Mutational analysis of a nanobody designed against an integrase

The target was an integrase from the Rhizobium/Agrobacterium group, represented by this sequence: MSRLAKLEKAWVKASAEERLLFLKRVATQDVDLWSAIDPDRQQLIADGRYLLPSTVTRIERIMAKRSIRPDEVTAEIGFPGEGKTLIRALAKGASLRLAMVKALDAWLKRQALRGS

The starting nanobody, numbered sequentially along its chain, was: QVQLQESGGGLVAAGGSLRLSCAASGNIGAFGSLGWYRQAPGKERELVASINYEDDTNYADSVKGRFTISRDNAKNTVYLAMASLKPEDTAVYYCAALLSWARANGPLRPEDVDYWGQGTQVTVSS

Predicted starting complex, target first:
Amino acid sequence: MSRLAKLEKAWVKASAEERLLFLKRVATQDVDLWSAIDPDRQQLIADGRYLLPSTVTRIERIMAKRSIRPDEVTAEIGFPGEGKTLIRALAKGASLRLAMVKALDAWLKRQALRGS
Amino acid sequence: QVQLQESGGGLVAAGGSLRLSCAASGNIGAFGSLGWYRQAPGKERELVASINYEDDTNYADSVKGRFTISRDNAKNTVYLAMASLKPEDTAVYYCAALLSWARANGPLRPEDVDYWGQGTQVTVSS
Repeated sequence: MSRLAKLEKAWVKASAEERLLFLKRVATQDVDLWSAIDPDRQQLIADGRYLLPSTVTRIERIMAKRSIRPDEVTAEIGFPGEGKTLIRALAKGASLRLAMVKALDAWLKRQALRGS
Repeated sequence: QVQLQESGGGLVAAGGSLRLSCAASGNIGAFGSLGWYRQAPGKERELVASINYEDDTNYADSVKGRFTISRDNAKNTVYLAMASLKPEDTAVYYCAALLSWARANGPLRPEDVDYWGQGTQVTVSS
């Protein structure tokens, strides 16, 4: 039995709680692999450390709609005090830490769920 | 939807001063750039002054040294202080806002403006 077949067999027999915990662990420990296979993450928001122009536009529209500043965005994503870092990325294409890119990706998904 | 409302226009003698205000319904700190345009009769709308997210300013050559753009985020208002007014400053003055931060590193271009105000008339008599 191949290693893939063993993984598939274990997955089929796992409970919903075990599957959720497994996915959280994979997402935490192997971010690059998770990004490659998650269909929601196949819509890349960045090229490595650099936000795509379409992502900059999405963030700008959310800030305008919610009447919030870049320092409020960074506070919401767990990086309080990093407003200038986000400003440089939005305005001048400066690089961001990968942790901040990941946090912005999650934040953008939450904004889509807020609807209008 | 952001709404912009200008005030402070009117009739003033040459050499006089006026201060225009632009009140915004949204948070002006969320915009990449804000500015003032003017349009004189028979002319195209032209940039007068702009101020961006870093408080970098741009002025038309014709107003440099006489006009000052500023903003007050707490009052959600952009100002244009106009001094040493000349008859050629006579125009309708429009407040303008640009959402984009990526396009806010130079003078505010009219094709990039997302929101325009209604305009306020400034008339400078000789």

All structures and binding effects described here were predicted, not measured.

The first candidate carried L99T, at a CDR3 leucine that rested against target A64. The mutation amounted to a predicted upgrade to binding, and this candidate became the parent, the design on which further mutations were made. Threonine touched the same alanine, so the contacts did not explain the gain.

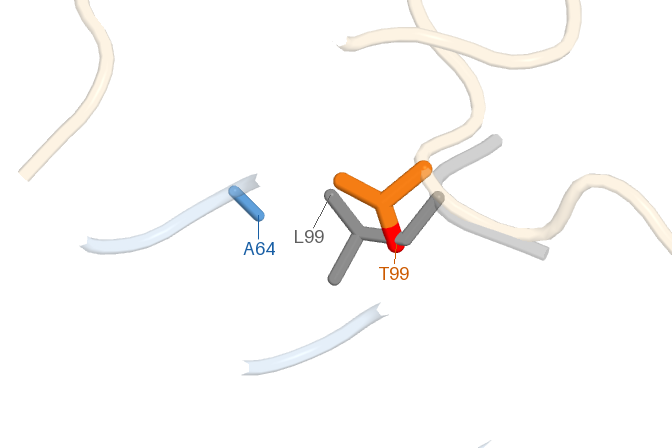
L99T beside target A64, with the old side chain in gray, the new one in orange and the target in blue. Dashes in these pictures mark polar contacts in a single prediction; the text counts only contacts that most of the models share.

L98G removed the neighbouring leucine side chain, which had no consistent contact with the target. In the model, this rendered the binder much stickier, and the mutation was kept. Glycine made no lasting contact either, which suggested an indirect effect, perhaps greater freedom for CDR3 to settle against the target.

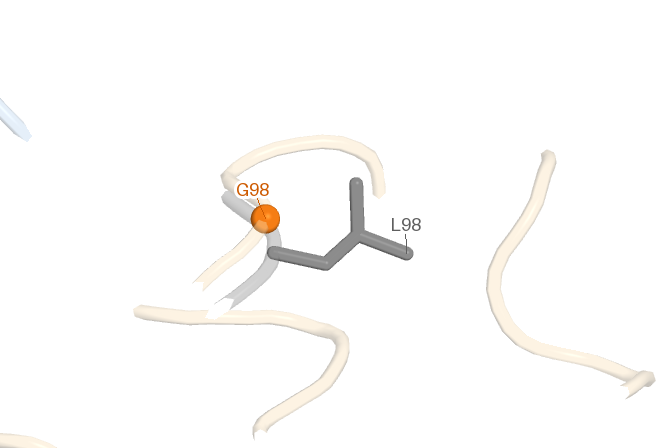
L98G, with no target residue near enough to be drawn.

N105D altered a CDR3 asparagine that hydrogen-bonded to the backbone of target A91. In silico, it lowered affinity, and the parent was retained. Aspartate formed a salt bridge with target K92 but gave up the backbone bond. A carboxylate cannot donate a hydrogen bond as an amide can, and the new charge pair apparently did not repay that loss.

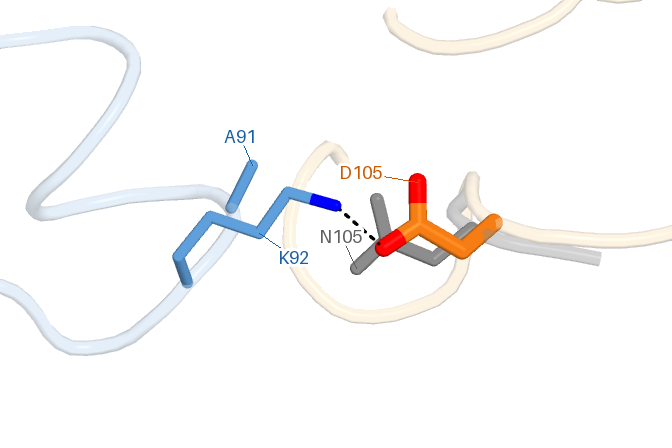
N105D with target A91 and K92.

S100Q lengthened a CDR3 residue that only grazed target E60. Predicted engagement of the target waned, and the candidate was set aside. Glutamine also made only marginal contact, while the backbone hydrogen bond from binder A102 to E60 disappeared. The larger side chain may have shifted the loop enough to break it.

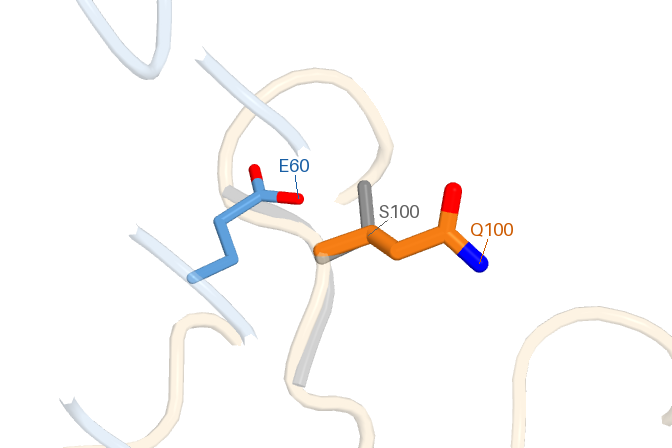
S100Q with target E60.

Y53F removed the hydroxyl from a CDR2 tyrosine lying against target I87 and A91. As a result, much predicted affinity was lost, and tyrosine stayed. Phenylalanine touched the same residues, leaving the size of the loss unexplained. The hydroxyl may have had a polar role that these contacts did not reveal.

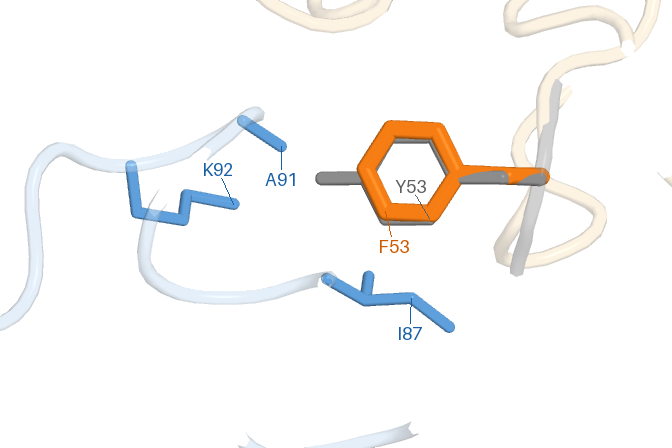
Y53F with target I87, A91 and K92.

F31P replaced a CDR1 phenylalanine that brushed target A64. This was a downgrade to computed binding and was not adopted. Proline had no stable contact with the target, and the contacts of its neighbours changed: binder G29 gained a backbone hydrogen bond to target R69, while binder N27 lost its contact with that arginine. Proline's constrained backbone probably reshaped the loop.

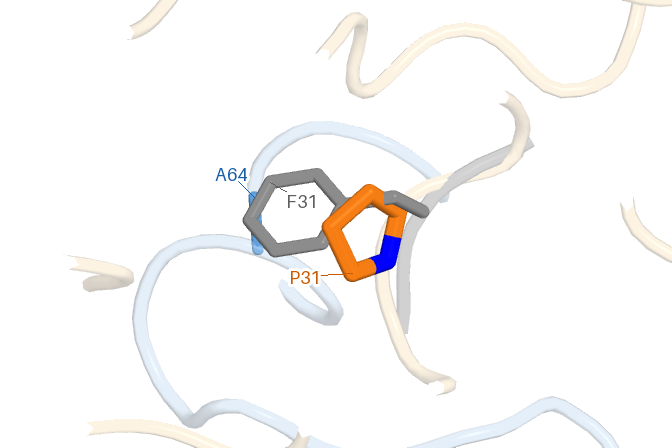
F31P with target A64.

G29Y placed an aromatic ring on a CDR1 glycine that lay just within reach of target R69 and P70. It made the modelled binder far less sticky, so the parent stood. Tyrosine did lie against R69, but that contact may have been outweighed by crowding or by the loss of a backbone conformation that glycine adopts easily.

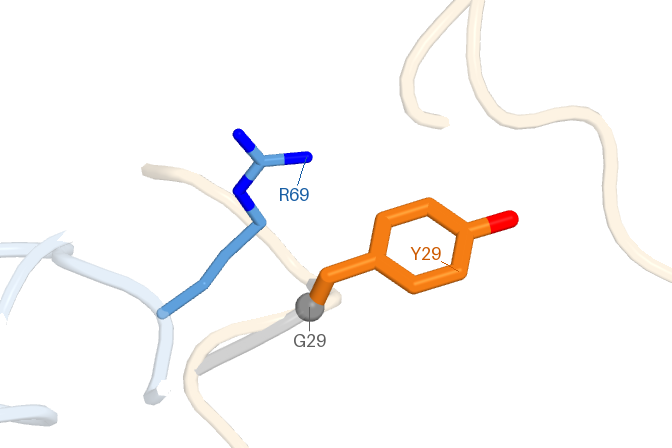
G29Y with target R69.

F31Y added a hydroxyl to the phenylalanine that skimmed target A64. In silico, it raised affinity, and the candidate became the parent. Tyrosine made fuller contact with A64. Unlike proline, it preserved the aromatic ring and an ordinary backbone, and its polar tip may have helped seat the ring against the target helix.

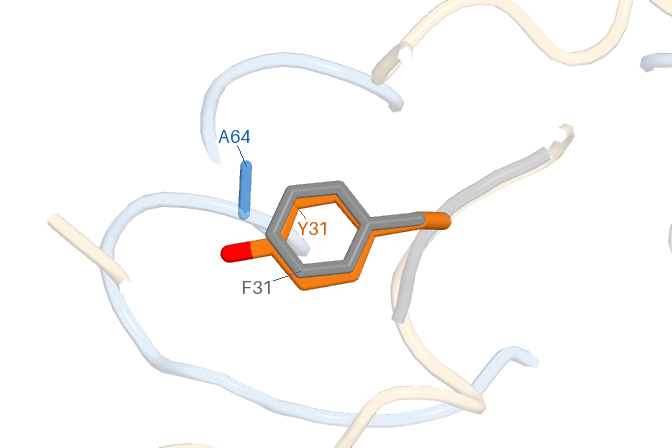
F31Y with target A64.

N27Y+Y31H changed two CDR1 residues together. Binder N27 had a backbone hydrogen bond to target S67 and touched both S67 and R69, while binder Y31 met target A64. Predicted engagement waned sharply, and the pair was discarded. The candidate could not be placed reliably on the target, so its contacts were unknown and the loss could not be assigned to either mutation.

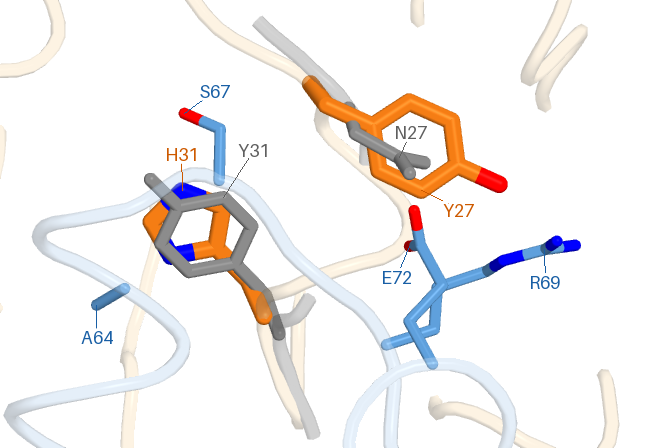
N27Y+Y31H with target A64, S67, R69 and E72.

T99R put a long, positively charged side chain where threonine touched target A64. Predicted affinity was neither appreciably gained nor lost, and the parent was unchanged. Arginine kept the A64 contact but brought its charge near target R61. Any benefit from its long aliphatic stem may have been offset by repulsion between the arginines.

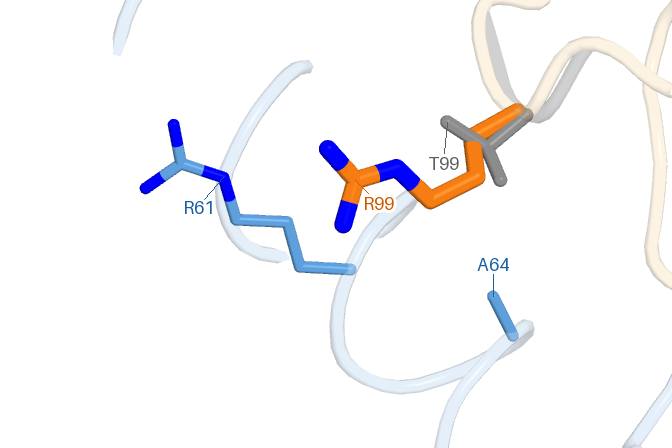
T99R with target R61 and A64.

G26L enlarged a CDR1 glycine that scarcely reached target S67. The mutation was a large predicted downgrade to binding and was dropped. Leucine settled against S67, but binder Y31 lost its contact with target A64. As at position 29, replacing a glycine seemed to buy a local contact at the expense of the loop's overall fit.

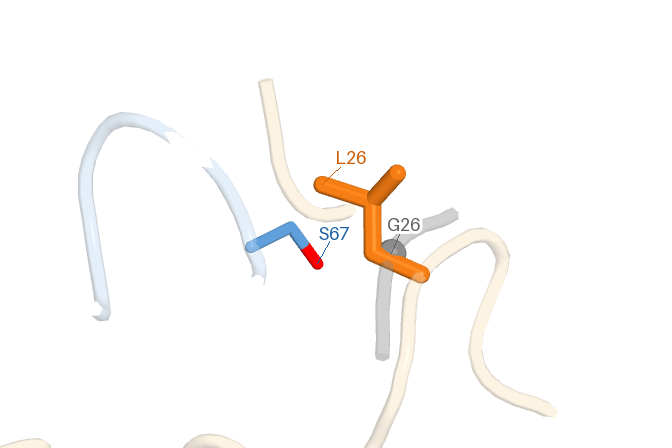
G26L with target S67.

T99I+V113A combined two CDR3 mutations, at the threonine adjoining target A64 and at a valine with no persistent target contact. Together they rendered the modelled binder stickier, and both entered the parent. Isoleucine reached target R61 as well as A64, while binder A113 remained out of regular contact. A hydrophobic side chain plausibly suited the alanine methyl and the arginine stem, although neither mutation was tested alone.

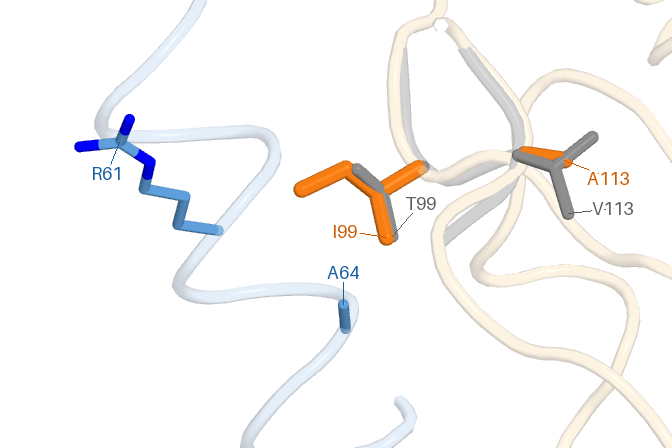
T99I+V113A with target R61 and A64.

Y53M+I99D replaced the tyrosine against target I87 and A91, and the isoleucine against target R61 and A64. In silico, affinity fell steeply, and the parent was kept. No dependable binding arrangement emerged. Removing the aromatic ring and charging a nonpolar contact could each have been costly, but their effects could not be separated.

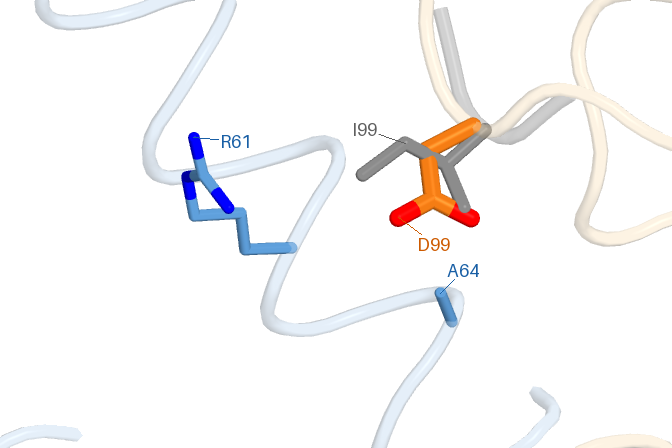
I99D with target R61 and A64.

G29L returned to the glycine at the fringe of target R69 and P70. Computed engagement weakened greatly, and glycine was retained. The position of this candidate on the target was too uncertain to define contacts. Since both an aromatic and an aliphatic replacement had fared badly, position 29 probably required glycine's small size or its backbone freedom.

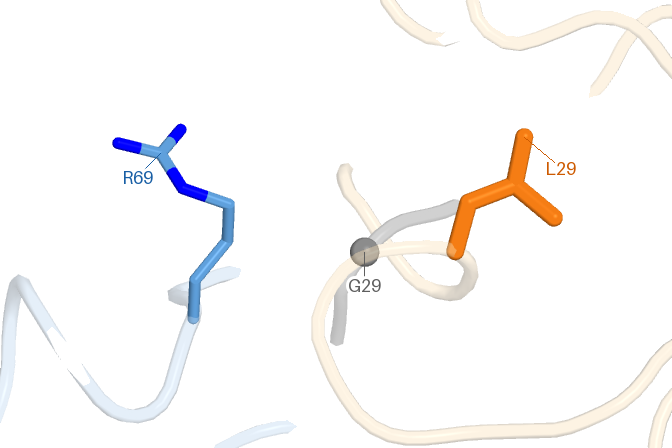
G29L laid onto the parent's pose, with target R69.

A30R+E54W altered a CDR1 alanine nestled against target S67 and I68, and a CDR2 glutamate that formed a salt bridge with target K92. Much predicted affinity was lost as a result, and neither mutation was carried forward. The prediction gave no trustworthy complex. Tryptophan could not preserve the salt bridge, and arginine would bring bulk and positive charge near target R69, so either or both could have been responsible.

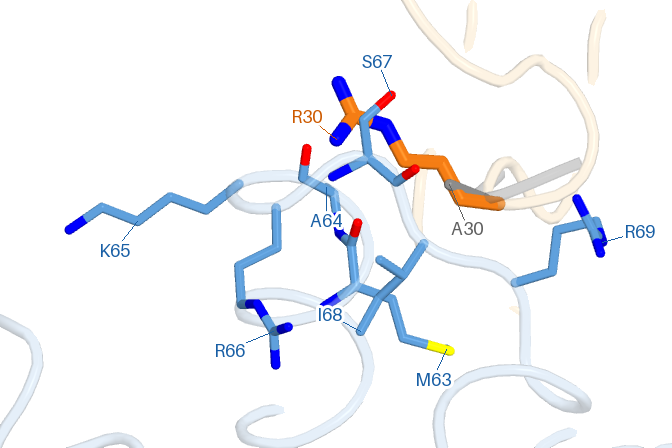
A30R laid onto the parent's pose, with target M63, A64, K65, R66, S67, I68 and R69.

N27G stripped the side chain from the asparagine that touched target S67 and R69 and shared a backbone hydrogen bond with S67. This proved a major downgrade to predicted binding, leaving the parent in place. Glycine held no regular contact with the target, and binder A30 no longer met target I68. The asparagine thus appeared to help anchor this stretch of CDR1.

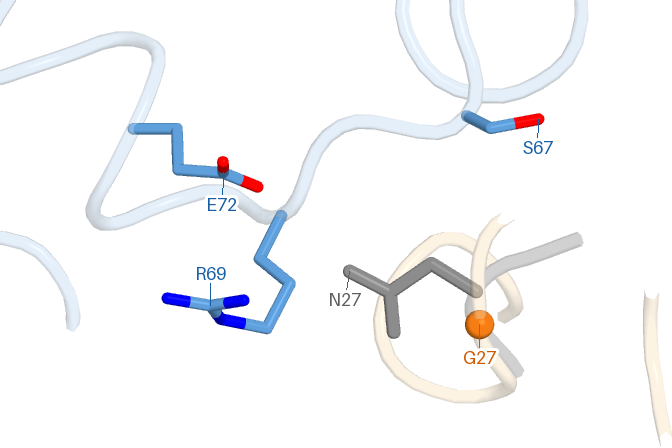
N27G with target S67, R69 and E72.

W101Y changed the CDR3 tryptophan that lay among target E60, M63, P70, I87, L90 and A91 and made a backbone hydrogen bond to E60. The modelled binder became less sticky, and tryptophan was kept. Tyrosine preserved all these contacts, although binder A30 lost touch with target I68. The smaller, more polar side chain probably filled this largely hydrophobic site less completely.

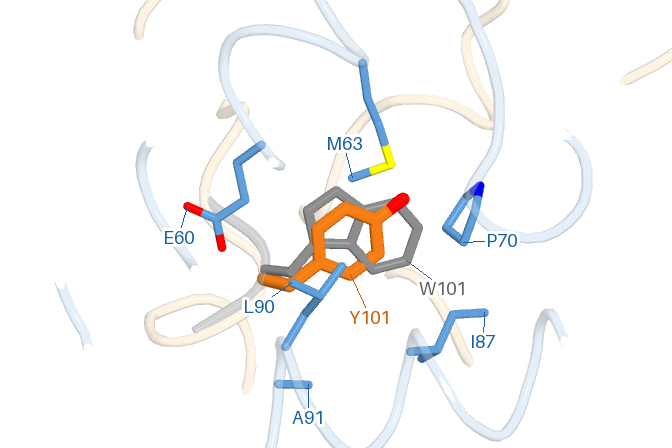
W101Y with target E60, M63, P70, I87, L90 and A91.

A30I enlarged the alanine that sat against target S67 and I68. In silico, it lowered affinity and was not adopted. Isoleucine kept those contacts and also reached target R69, but binder N27 lost both its hydrogen bond and its close contact with S67, and binder Y31 came away from target A64. The added bulk seemed to displace its neighbours in the loop.

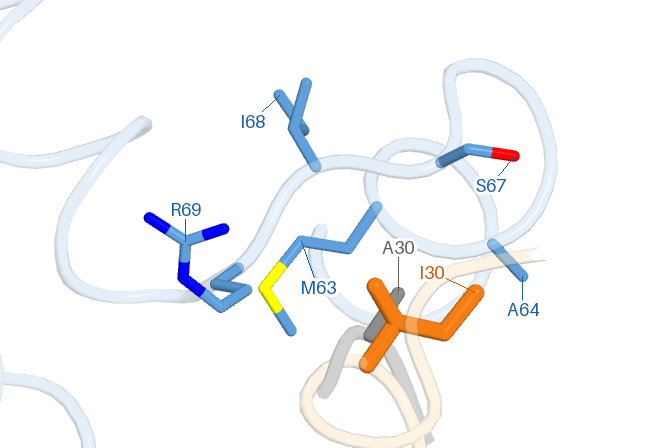
A30I with target M63, A64, S67, I68 and R69.

The best design was therefore the parent established by T99I+V113A. It differed from the starting nanobody by F31Y+L98G+L99I+V113A, had a confidently modelled interface and was predicted to bind far better. Its sequence was: QVQLQESGGGLVAAGGSLRLSCAASGNIGAYGSLGWYRQAPGKERELVASINYEDDTNYADSVKGRFTISRDNAKNTVYLAMASLKPEDTAVYYCAAGISWARANGPLRPEDADYWGQGTQVTVSS

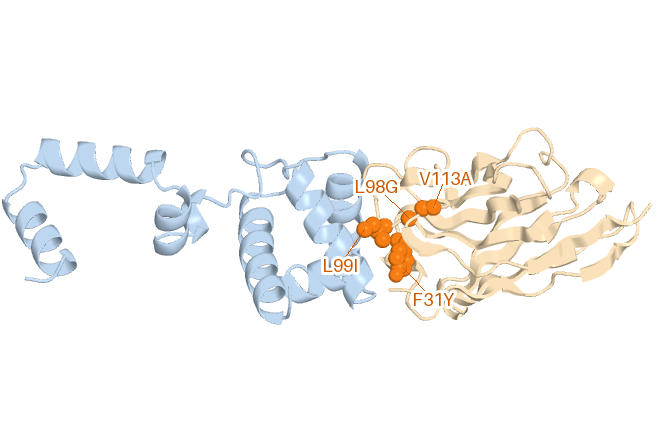
The final complex, with the target in pale blue, the binder in pale orange and the side chains that differ from the start as orange spheres.

Taken together, the predictions favored a binder centred on tryptophan at position 101, set into the hydrophobic surface formed by target M63, P70, I87, L90 and A91. Hydrogen bonds accompanied it, from the backbone of binder W101 and A102 to target E60, and from binder N105, where an amide was preferred to an acid, to the backbone of target A91. In CDR2, position 53 called for tyrosine, hydroxyl included, against target I87 and A91. Binder E54 paired with target K92, although its contribution was never isolated.

Around target A64, the predictions favored tyrosine at binder position 31 and, in combination with V113A, isoleucine at 99. The target loop from S67 to R69 was best met by a compact CDR1, with asparagine at 27, alanine at 30 and glycine at 26 and 29. Glycine was also strongly preferred to leucine at binder position 98, showing that a residue without a lasting target contact could still matter greatly.

The predictions disfavored bulk at binder positions 26, 29 and 30, glycine at 27, proline at 31, glutamine at 100, and even conservative aromatic exchanges at 53 and 101. A new contact was not in itself a sign of improvement, since several candidates gained one while giving up existing interactions and were predicted to bind more weakly.